User: What is the target here, and what does the starting binder look like?

Expert: The target is a four-helix bundle protein from Crocinitomicaceae, and the sequence shown may be just one domain of it. The binder is a 90-residue minibinder. Structures and binding outcomes alike are computational estimates; nothing here has been measured.
Target sequence: MKPNKEILQAKIDARHYSRELIRDVFQATEHFPKNDPERIASQLRKKVLSASSFLAHGTVKHDVDEQKQDLLIVMGELREVLKFITIAHHLRYATDLEKSKVRNSISNVINALDKLVISLGGFE
Starting binder, the first template: MSKVEKYEKEKEEAIKELKEKIEEGKKSGKKLTPKEFLEAMDLYLFAADLAFLIATLKGEDAFEEIKEVEAKLTSEELKYLKEEAKNQYN

Predicted complex (target, then binder):
């Protein structure tokens, strides 16, 4: 199997699941308290949009090191999304189902990113 | 219709719908709600993902195909989306 095909499929999967993650986050946060003093909804939206932006740039760059740098940032932003949805769930802003959907979509993006990073020679 | 032709048609329809949502949002004079922003952002990202898929199937550079999606929007339309994205941080 050619490395380019595996790389391209991983990029397609990561971009697809990133759109699902954005949808899950925005749908969950729509129902959060309107005047949230913890600003959890805005933090979730900011982090998921940041992750999407770095993923979009990282999947179209030609330079392997620049791709890896962007993907590393995506991983960090996804950890922040997971942190904030977990906080939202503890605060009862997010339901069990909403947390589960966001967590599953994060897992799918991370799985695709792991395949992509491995295909690029791994982090070093 | 080939897969590429189908995806190109879906991409064009998504861009057209996106432009309609941008125009509706600007006419309202109100900031987009999170749901309204999601609908617009999803259309843009869907069009970009179709461009990526089309490039992959044709063996072409995805960066160039995605640049063409951006070129379908005016600078004013792109500025509007960027500003509405910032509104979601507040």
């Amino acid at each position: 199997m050619k490395p380019n095909k595996e790389i391209l499929q991983a990029k397609i999967d990561a971009r697809h699941y990133s759109r699902e993650l954005i949808r899950d986050v925005f749908q969950a946060t729509e129902h959060f308290p309107k005047n949230d003093p913890e600003r959890i909804a805005s933090q979730l939206r900011k982090k998921v949009l940041s992750a999407s932006s770095f993923l979009a740039h990282g999947t179209v760059k030609h330079d392997v090191d620049e791709q890896k740098q962007d993907l590393l940032i995506v991983m960090g932003e996804l950890r922040e999304v997971l942190k904030f949805i977990t906080i939202a769930h503890h605060l009862r802003y997010a339901t069990d189902l909403e947390k589960s959907k966001v967590r599953n979509s994060i897992s799918n993006v991370i799985n695709a990113l792991d395949k992509l990073v491995i295909s690029l020679g791994g982090f070093e | 219709m080939s897969k590429v032709e189908k995806y190109e048609k879906e991409k064009e329809e998504a861009i057209k719908e996106l432009k309609e949502k941008i125009e509706e949002g600007k006419k309202s004079g109100k900031k987009l709600t999170p749901k309204e922003f999601l609908e617009a952002m999803d259309l843009y990202l869907f069009a970009a993902d179709l461009a990526f898929l089309i490039a992959t199937l044709k063996g072409e550079d995805a960066f160039e195909e995605i640049k063409e999606v951006e070129a379908k929007l005016t600078s004013e339309e792109l500025k509007y989306l960027k500003e509405e994205a910032k509104n979601q941080y507040n």

User: What does the binding site offer?

Expert: It is a mostly helical surface with two characters. Target residues Lys11, Arg15, Arg19, Arg23, Arg45 and Lys46 make it strongly positive, while Leu8, Ile12, Ile22, Phe26, Leu49 and Val60 supply nonpolar patches. The binder meets it mainly with its second helix, residues 34 to 56, helped by its C-terminal end.

User: Phe52 is on that second helix. Will Phe52Met let the binder engage the target more strongly?

Expert: No, less strongly, by prediction. In the template, Phe52 covers target residues Leu8, Lys11, Ile12, Arg15, Thr59 and Val60. With Met52 the model settles on no reliable arrangement, so its new contacts can't be read. Methionine is nonpolar too, but it lacks the aromatic ring, which may be what this broad patch needs.

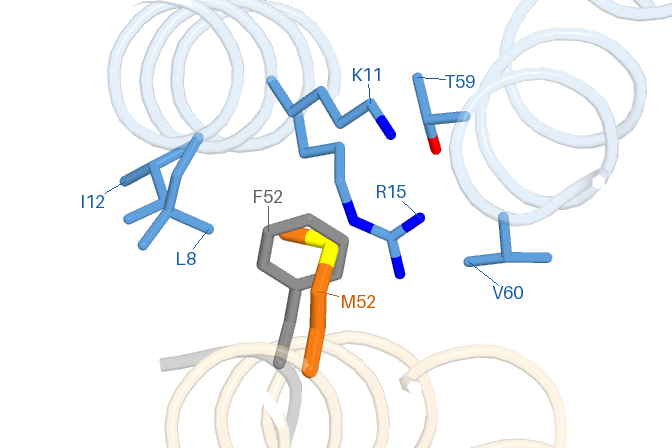
Close-up of Phe52Met, with the old side chain in gray, the new one in orange and target residues Leu8, Lys11, Ile12, Arg15, Thr59 and Val60 in blue. Throughout, dashed lines are the polar contacts of just the one model drawn; a bond that most other predictions lack is treated as absent in the text.

User: Now Phe52Met together with Pro34Gly, at the start of the same helix. Should this mutant be considered a downgrade from the template?

Expert: Yes, a predicted downgrade. Met52 keeps only Arg15 of the six target residues Phe52 touched. Pro34 rests on Arg45, whereas Gly34 makes only slight contact with Phe26 and Arg45. Small gains appear elsewhere: Phe46 against Arg19, Ile66 against Val60, and a hydrogen bond from Gln88 to Arg45. The likely problem is lost nonpolar cover, though the pair can't be separated here.

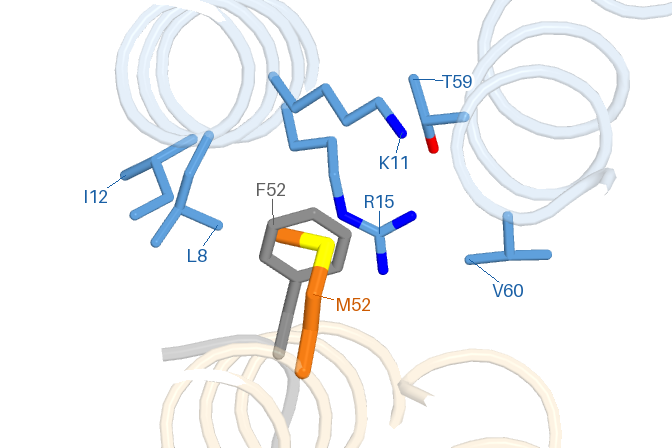
Close-up of Phe52Met from the double mutant, with target residues Leu8, Lys11, Ile12, Arg15, Thr59 and Val60.

User: Asp49 sits one turn earlier on the helix. If Asp49Asn were adopted, would it be worth keeping for binding purposes?

Expert: No, binding is predicted to decline sharply with it. Asp49 forms salt bridges with the target's Arg15 and Arg19. Asn49 is nearly the same size but uncharged, so it can't form them, and the model finds no dependable pose. The lost negative charge is the probable reason.

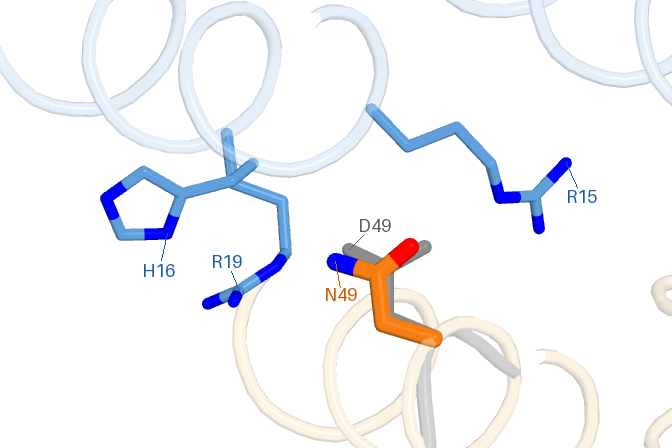
Close-up of Asp49Asn laid onto the earlier design's pose, with target residues Arg15, His16 and Arg19.

User: Next, Leu38Gln with Phe46Tyr, both on the second helix. Is this mutant predicted to be the better binder?

Expert: No, it is predicted to be far worse. Leu38 nestles against target residues Ile22, Arg23 and Phe26, while Phe46 only grazes Arg19. Neither new side chain has a trustworthy placement. Polar glutamine is a poor match for Ile22 and Phe26, which may account for part of the drop, but the tyrosine swap came along with it.

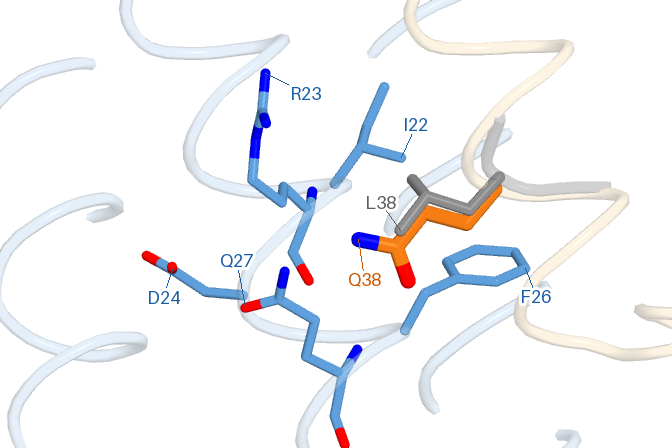
Close-up of Leu38Gln laid onto the earlier design's pose, with target residues Ile22, Arg23, Asp24, Phe26 and Gln27.

User: Turning to the last helix, would Gln88Phe with Tyr89Val hurt the binder's grip on the target?

Expert: No, binding should hold about steady, according to the prediction. Phe88 touches Phe26 and Arg45, just as Gln88 does. Val89 stays against Lys46 but loses the hydrogen bond that Tyr89's backbone makes to Ser42, and Pro34 loses its contact with Arg45. Perhaps the added aromatic surface offsets those losses. The template is unchanged.

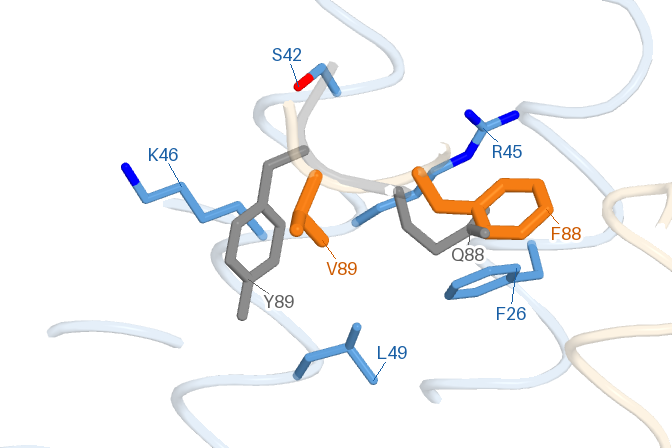
Close-up of Gln88Phe and Tyr89Val, with target residues Phe26, Ser42, Arg45, Lys46 and Leu49.

User: Back to position 52, with a charge this time. Will Phe52Glu let the binder engage the target more strongly?

Expert: No, much less strongly, the model predicts. Phe52's six-residue contact patch gives way to a pose too uncertain to interpret. Glutamate might suit Lys11 and Arg15, but it is a poor substitute for a ring beside Leu8, Ile12 and Val60, and that mismatch probably dominates.

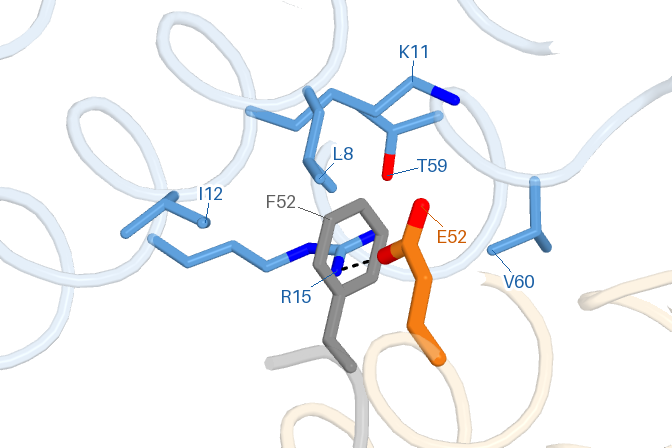
Close-up of Phe52Glu, with target residues Leu8, Lys11, Ile12, Arg15, Thr59 and Val60.

User: What about Leu38Trp with Ile66Gln, the latter on the third helix? Is this mutant a downgrade from the template?

Expert: Yes, a downgrade by prediction. Leu38 fits against Ile22, Arg23 and Phe26; Ile66 only skims Arg15 and Val60. No reliable pose emerges for either replacement. Tryptophan is nonpolar but much bulkier than leucine, so size may be the trouble at 38, though the glutamine swap could also contribute.

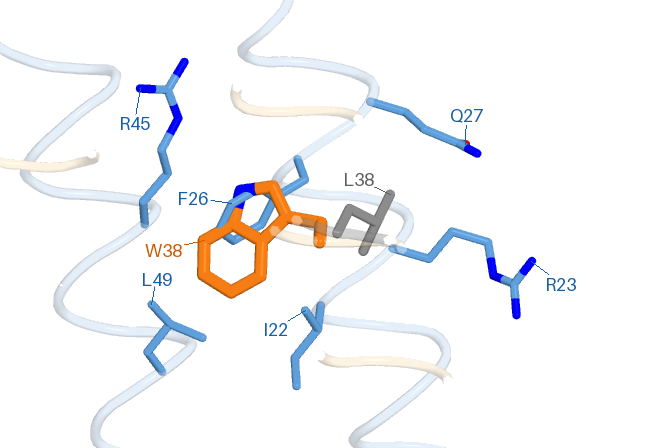
Close-up of Leu38Trp laid onto the earlier design's pose, with target residues Ile22, Arg23, Phe26, Gln27, Arg45 and Leu49.

User: If Phe63Tyr and Tyr89Asp were adopted together, would they be worth keeping?

Expert: No, predicted binding declines with them. Yet the contacts look preserved: residue 63 still lies on the target's Val60, and residue 89 still touches Lys46 while its backbone hydrogen-bonds to Ser42. The contacts therefore don't explain the decline, nor do they show which swap matters.

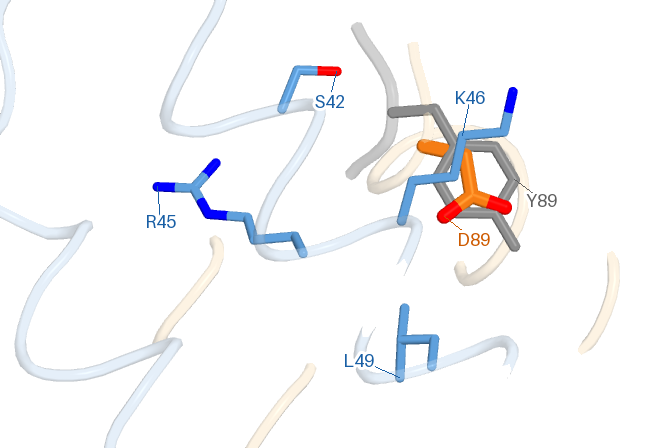
Close-up of Tyr89Asp, with target residues Ser42, Arg45, Lys46 and Leu49.

User: Leu45 faces the target from mid-helix, and Asn90 is the binder's last residue. Is Leu45Ala with Asn90Ala predicted to be the better binder?

Expert: No, predicted far worse. Leu45 lies along Arg19, and Asn90 makes only light contact with Arg39 and Ser42. The mutant has no well-defined pose. Alanine is much smaller than leucine and may leave Arg19 poorly covered, but the two swaps weren't separated.

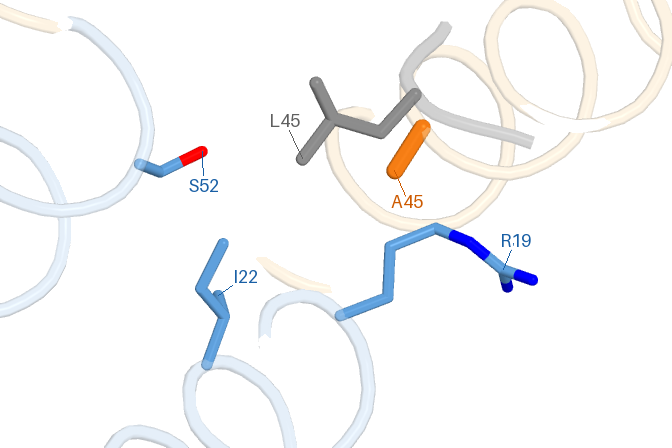
Close-up of Leu45Ala laid onto the earlier design's pose, with target residues Arg19, Ile22 and Ser52.

User: Would Phe52Leu with Asp61Asn, in the loop after the helix, hurt the binder's grip?

Expert: Yes, it is predicted to weaken binding severely. Phe52 has its wide nonpolar contact patch, and Asp61 hydrogen-bonds to the target's His62. Neither replacement is placed with confidence. Leucine, like methionine, offers no aromatic ring, a plausible cause, although losing Asp61's charge may matter too.

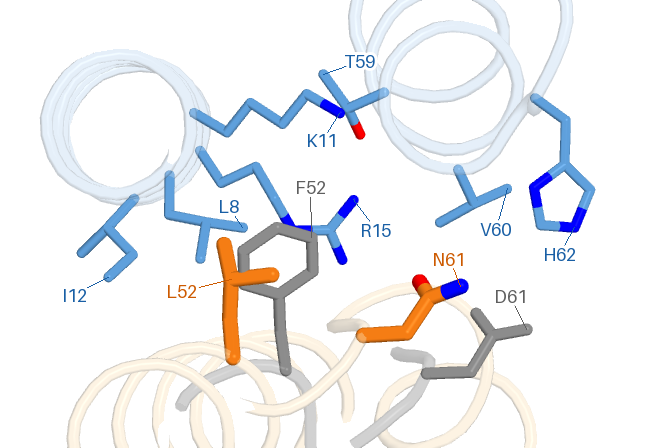
Close-up of Phe52Leu and Asp61Asn, with target residues Leu8, Lys11, Ile12, Arg15, Thr59, Val60 and His62.

User: Now two reductions in size: Ala48Gly on the second helix and Phe63Ala on the third. Will they let the binder engage the target more strongly?

Expert: Yes, more strongly, by prediction, so both join the template. The contacts barely change: residue 48 still just brushes Arg15, and Ala63 still touches Val60. They don't explain the gain, but they do suggest that a large ring at 63 isn't essential.

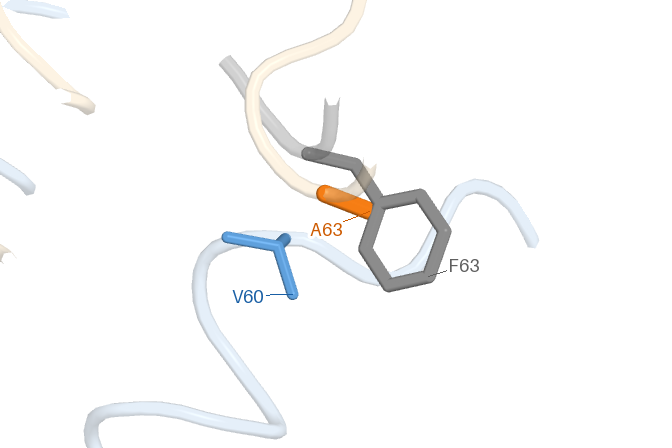
Close-up of Phe63Ala, with target residue Val60.

User: On that updated template, should Leu53Gln be considered a downgrade?

Expert: No, a predicted upgrade, and Gln53 is carried forward. Residue 53 sits beside Phe52 and touches the target's Ile12 both before and after. That unchanged contact doesn't reveal the reason, but as a single swap, the predicted benefit belongs to glutamine itself.

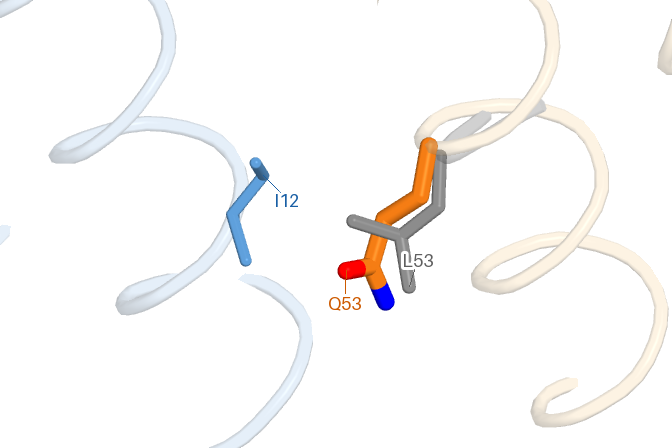
Close-up of Leu53Gln, with target residue Ile12.

User: If Leu38Ala and Leu45Ala were adopted together, would they be worth keeping?

Expert: No, binding is predicted to fall steeply. Leu38 covers Ile22, Arg23 and Phe26, and Leu45 covers Arg19. With both cut to alanine, no convincing pose remains. Too little nonpolar surface is the likely cause, shared between the two positions in unknown proportion.

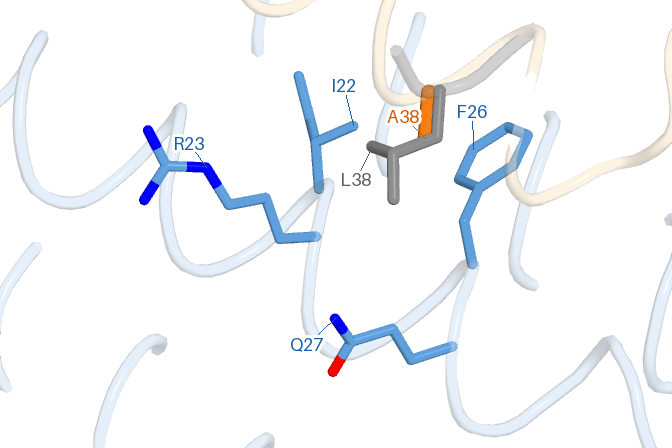
Close-up of Leu38Ala, with target residues Ile22, Arg23, Phe26 and Gln27.

User: Is Leu38Val with Phe46Leu predicted to be the better binder?

Expert: Yes, predicted better, and both swaps enter the template. Val38 keeps all three of Leu38's contacts, Ile22, Arg23 and Phe26, and Leu46 stays against Arg19 as Phe46 did. Both side chains remain nonpolar, which may be why the contacts survive; what produces the gain isn't visible in them.

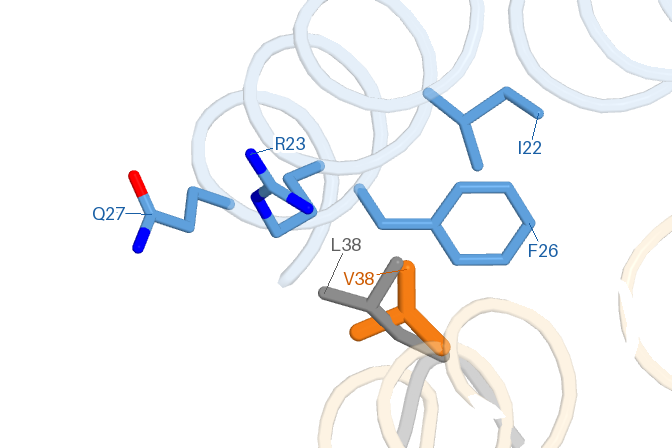
Close-up of Leu38Val, with target residues Ile22, Arg23, Phe26 and Gln27.

User: Would Met41Tyr on the second helix, with Tyr89Val on the fourth, hurt the grip of this template?

Expert: No, it is predicted to improve it, and the template takes up both. Met41 only brushes Leu49, while Tyr41 presses firmly on it. Val89 keeps Arg45, Lys46 and its backbone hydrogen bond to Ser42, but gives up Leu49 and a backbone hydrogen bond to Arg39. Tyr41's larger aromatic surface may outweigh those losses, though neither swap was isolated.

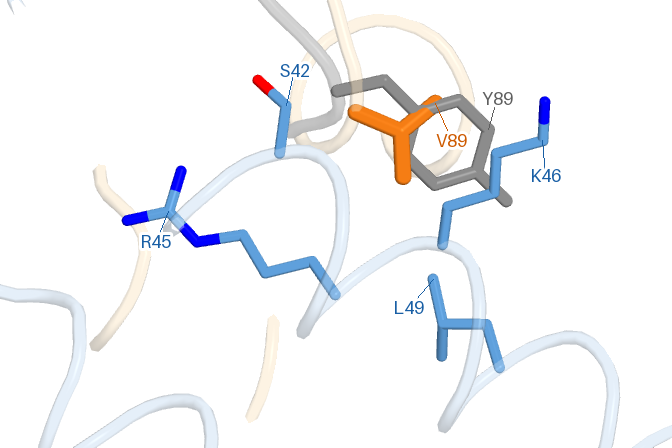
Close-up of Tyr89Val, with target residues Ser42, Arg45, Lys46 and Leu49.

User: Will Pro34Lys with Gln53Met let the binder engage the target more strongly?

Expert: No, far less strongly, by prediction. Pro34 rests on Glu30 and Arg45, but Lys34 only grazes Asn4. Residue 53 moves from Ile12 to Leu49. The whole binder is posed differently, so the loss can't be pinned on either side chain; a positive lysine near Arg45 may be part of it.

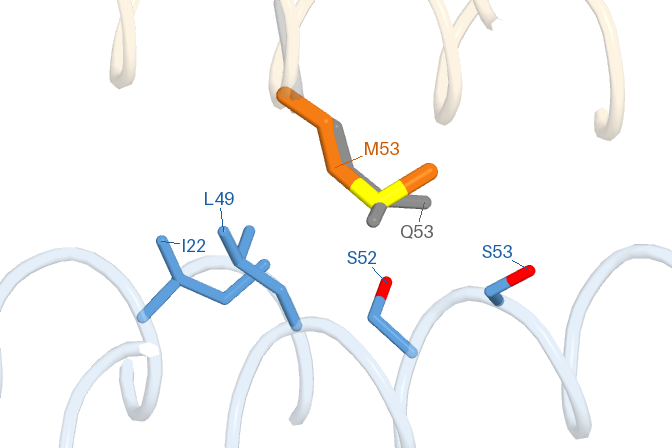
Close-up of Gln53Met, the old binder laid onto the new pose, with target residues Ile22, Leu49, Ser52 and Ser53.

User: So which design stands as the best, and how does it compare with the start?

Expert: It is the template with Leu38Val, Met41Tyr, Phe46Leu, Ala48Gly, Leu53Gln, Phe63Ala and Tyr89Val. It is predicted to bind far better than the starting design, with a confidently modelled interface.
Final binder: MSKVEKYEKEKEEAIKELKEKIEEGKKSGKKLTPKEFVEAYDLYLLAGDLAFQIATLKGEDAAEEIKEVEAKLTSEELKYLKEEAKNQVN

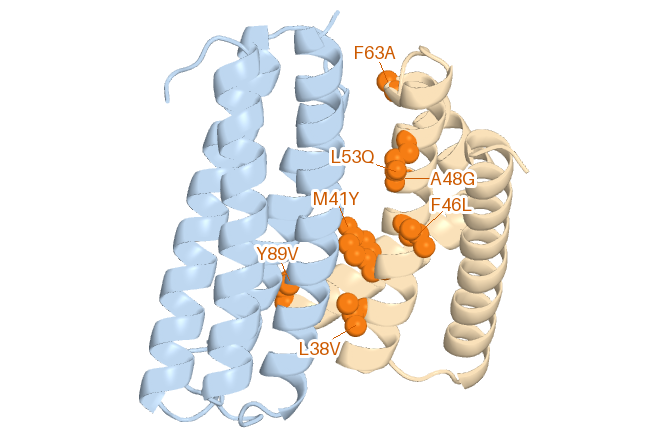
The whole final complex, with the target in pale blue, the binder in pale orange and the side chains that differ from the start as orange spheres.

User: What, then, does this target want from a binder?

Expert: The predictions favor a helix that pairs nonpolar cover with well-placed negative charge. Position 52 calls for phenylalanine: methionine and glutamate each fared worse alone, and leucine did so alongside another swap. Position 49 needs aspartate for Arg15 and Arg19, since even neutral asparagine was predicted far worse. Asp42 forms similar salt bridges with Arg19 and Arg23, though no swap tested it.

Position 38 favors a mid-sized nonpolar side chain, leucine or valine; glutamine, tryptophan and alanine all fared worse, each with a partner swap. Leucine at 45 looks important over Arg19, with the same caveat about alanine. Proline at 34 seems best kept, as glycine and lysine both appeared in weaker pairs. Glutamine at 53 is favored over leucine, while tyrosine at 41 and valine at 89 are supported as a pair.

What to avoid, then, is removing the charge at 49, shrinking or polarizing the nonpolar contacts at 38 and 52, and assuming that preserved contacts guarantee preserved binding. The Phe63Tyr and Tyr89Asp pair kept its contacts and was still predicted worse.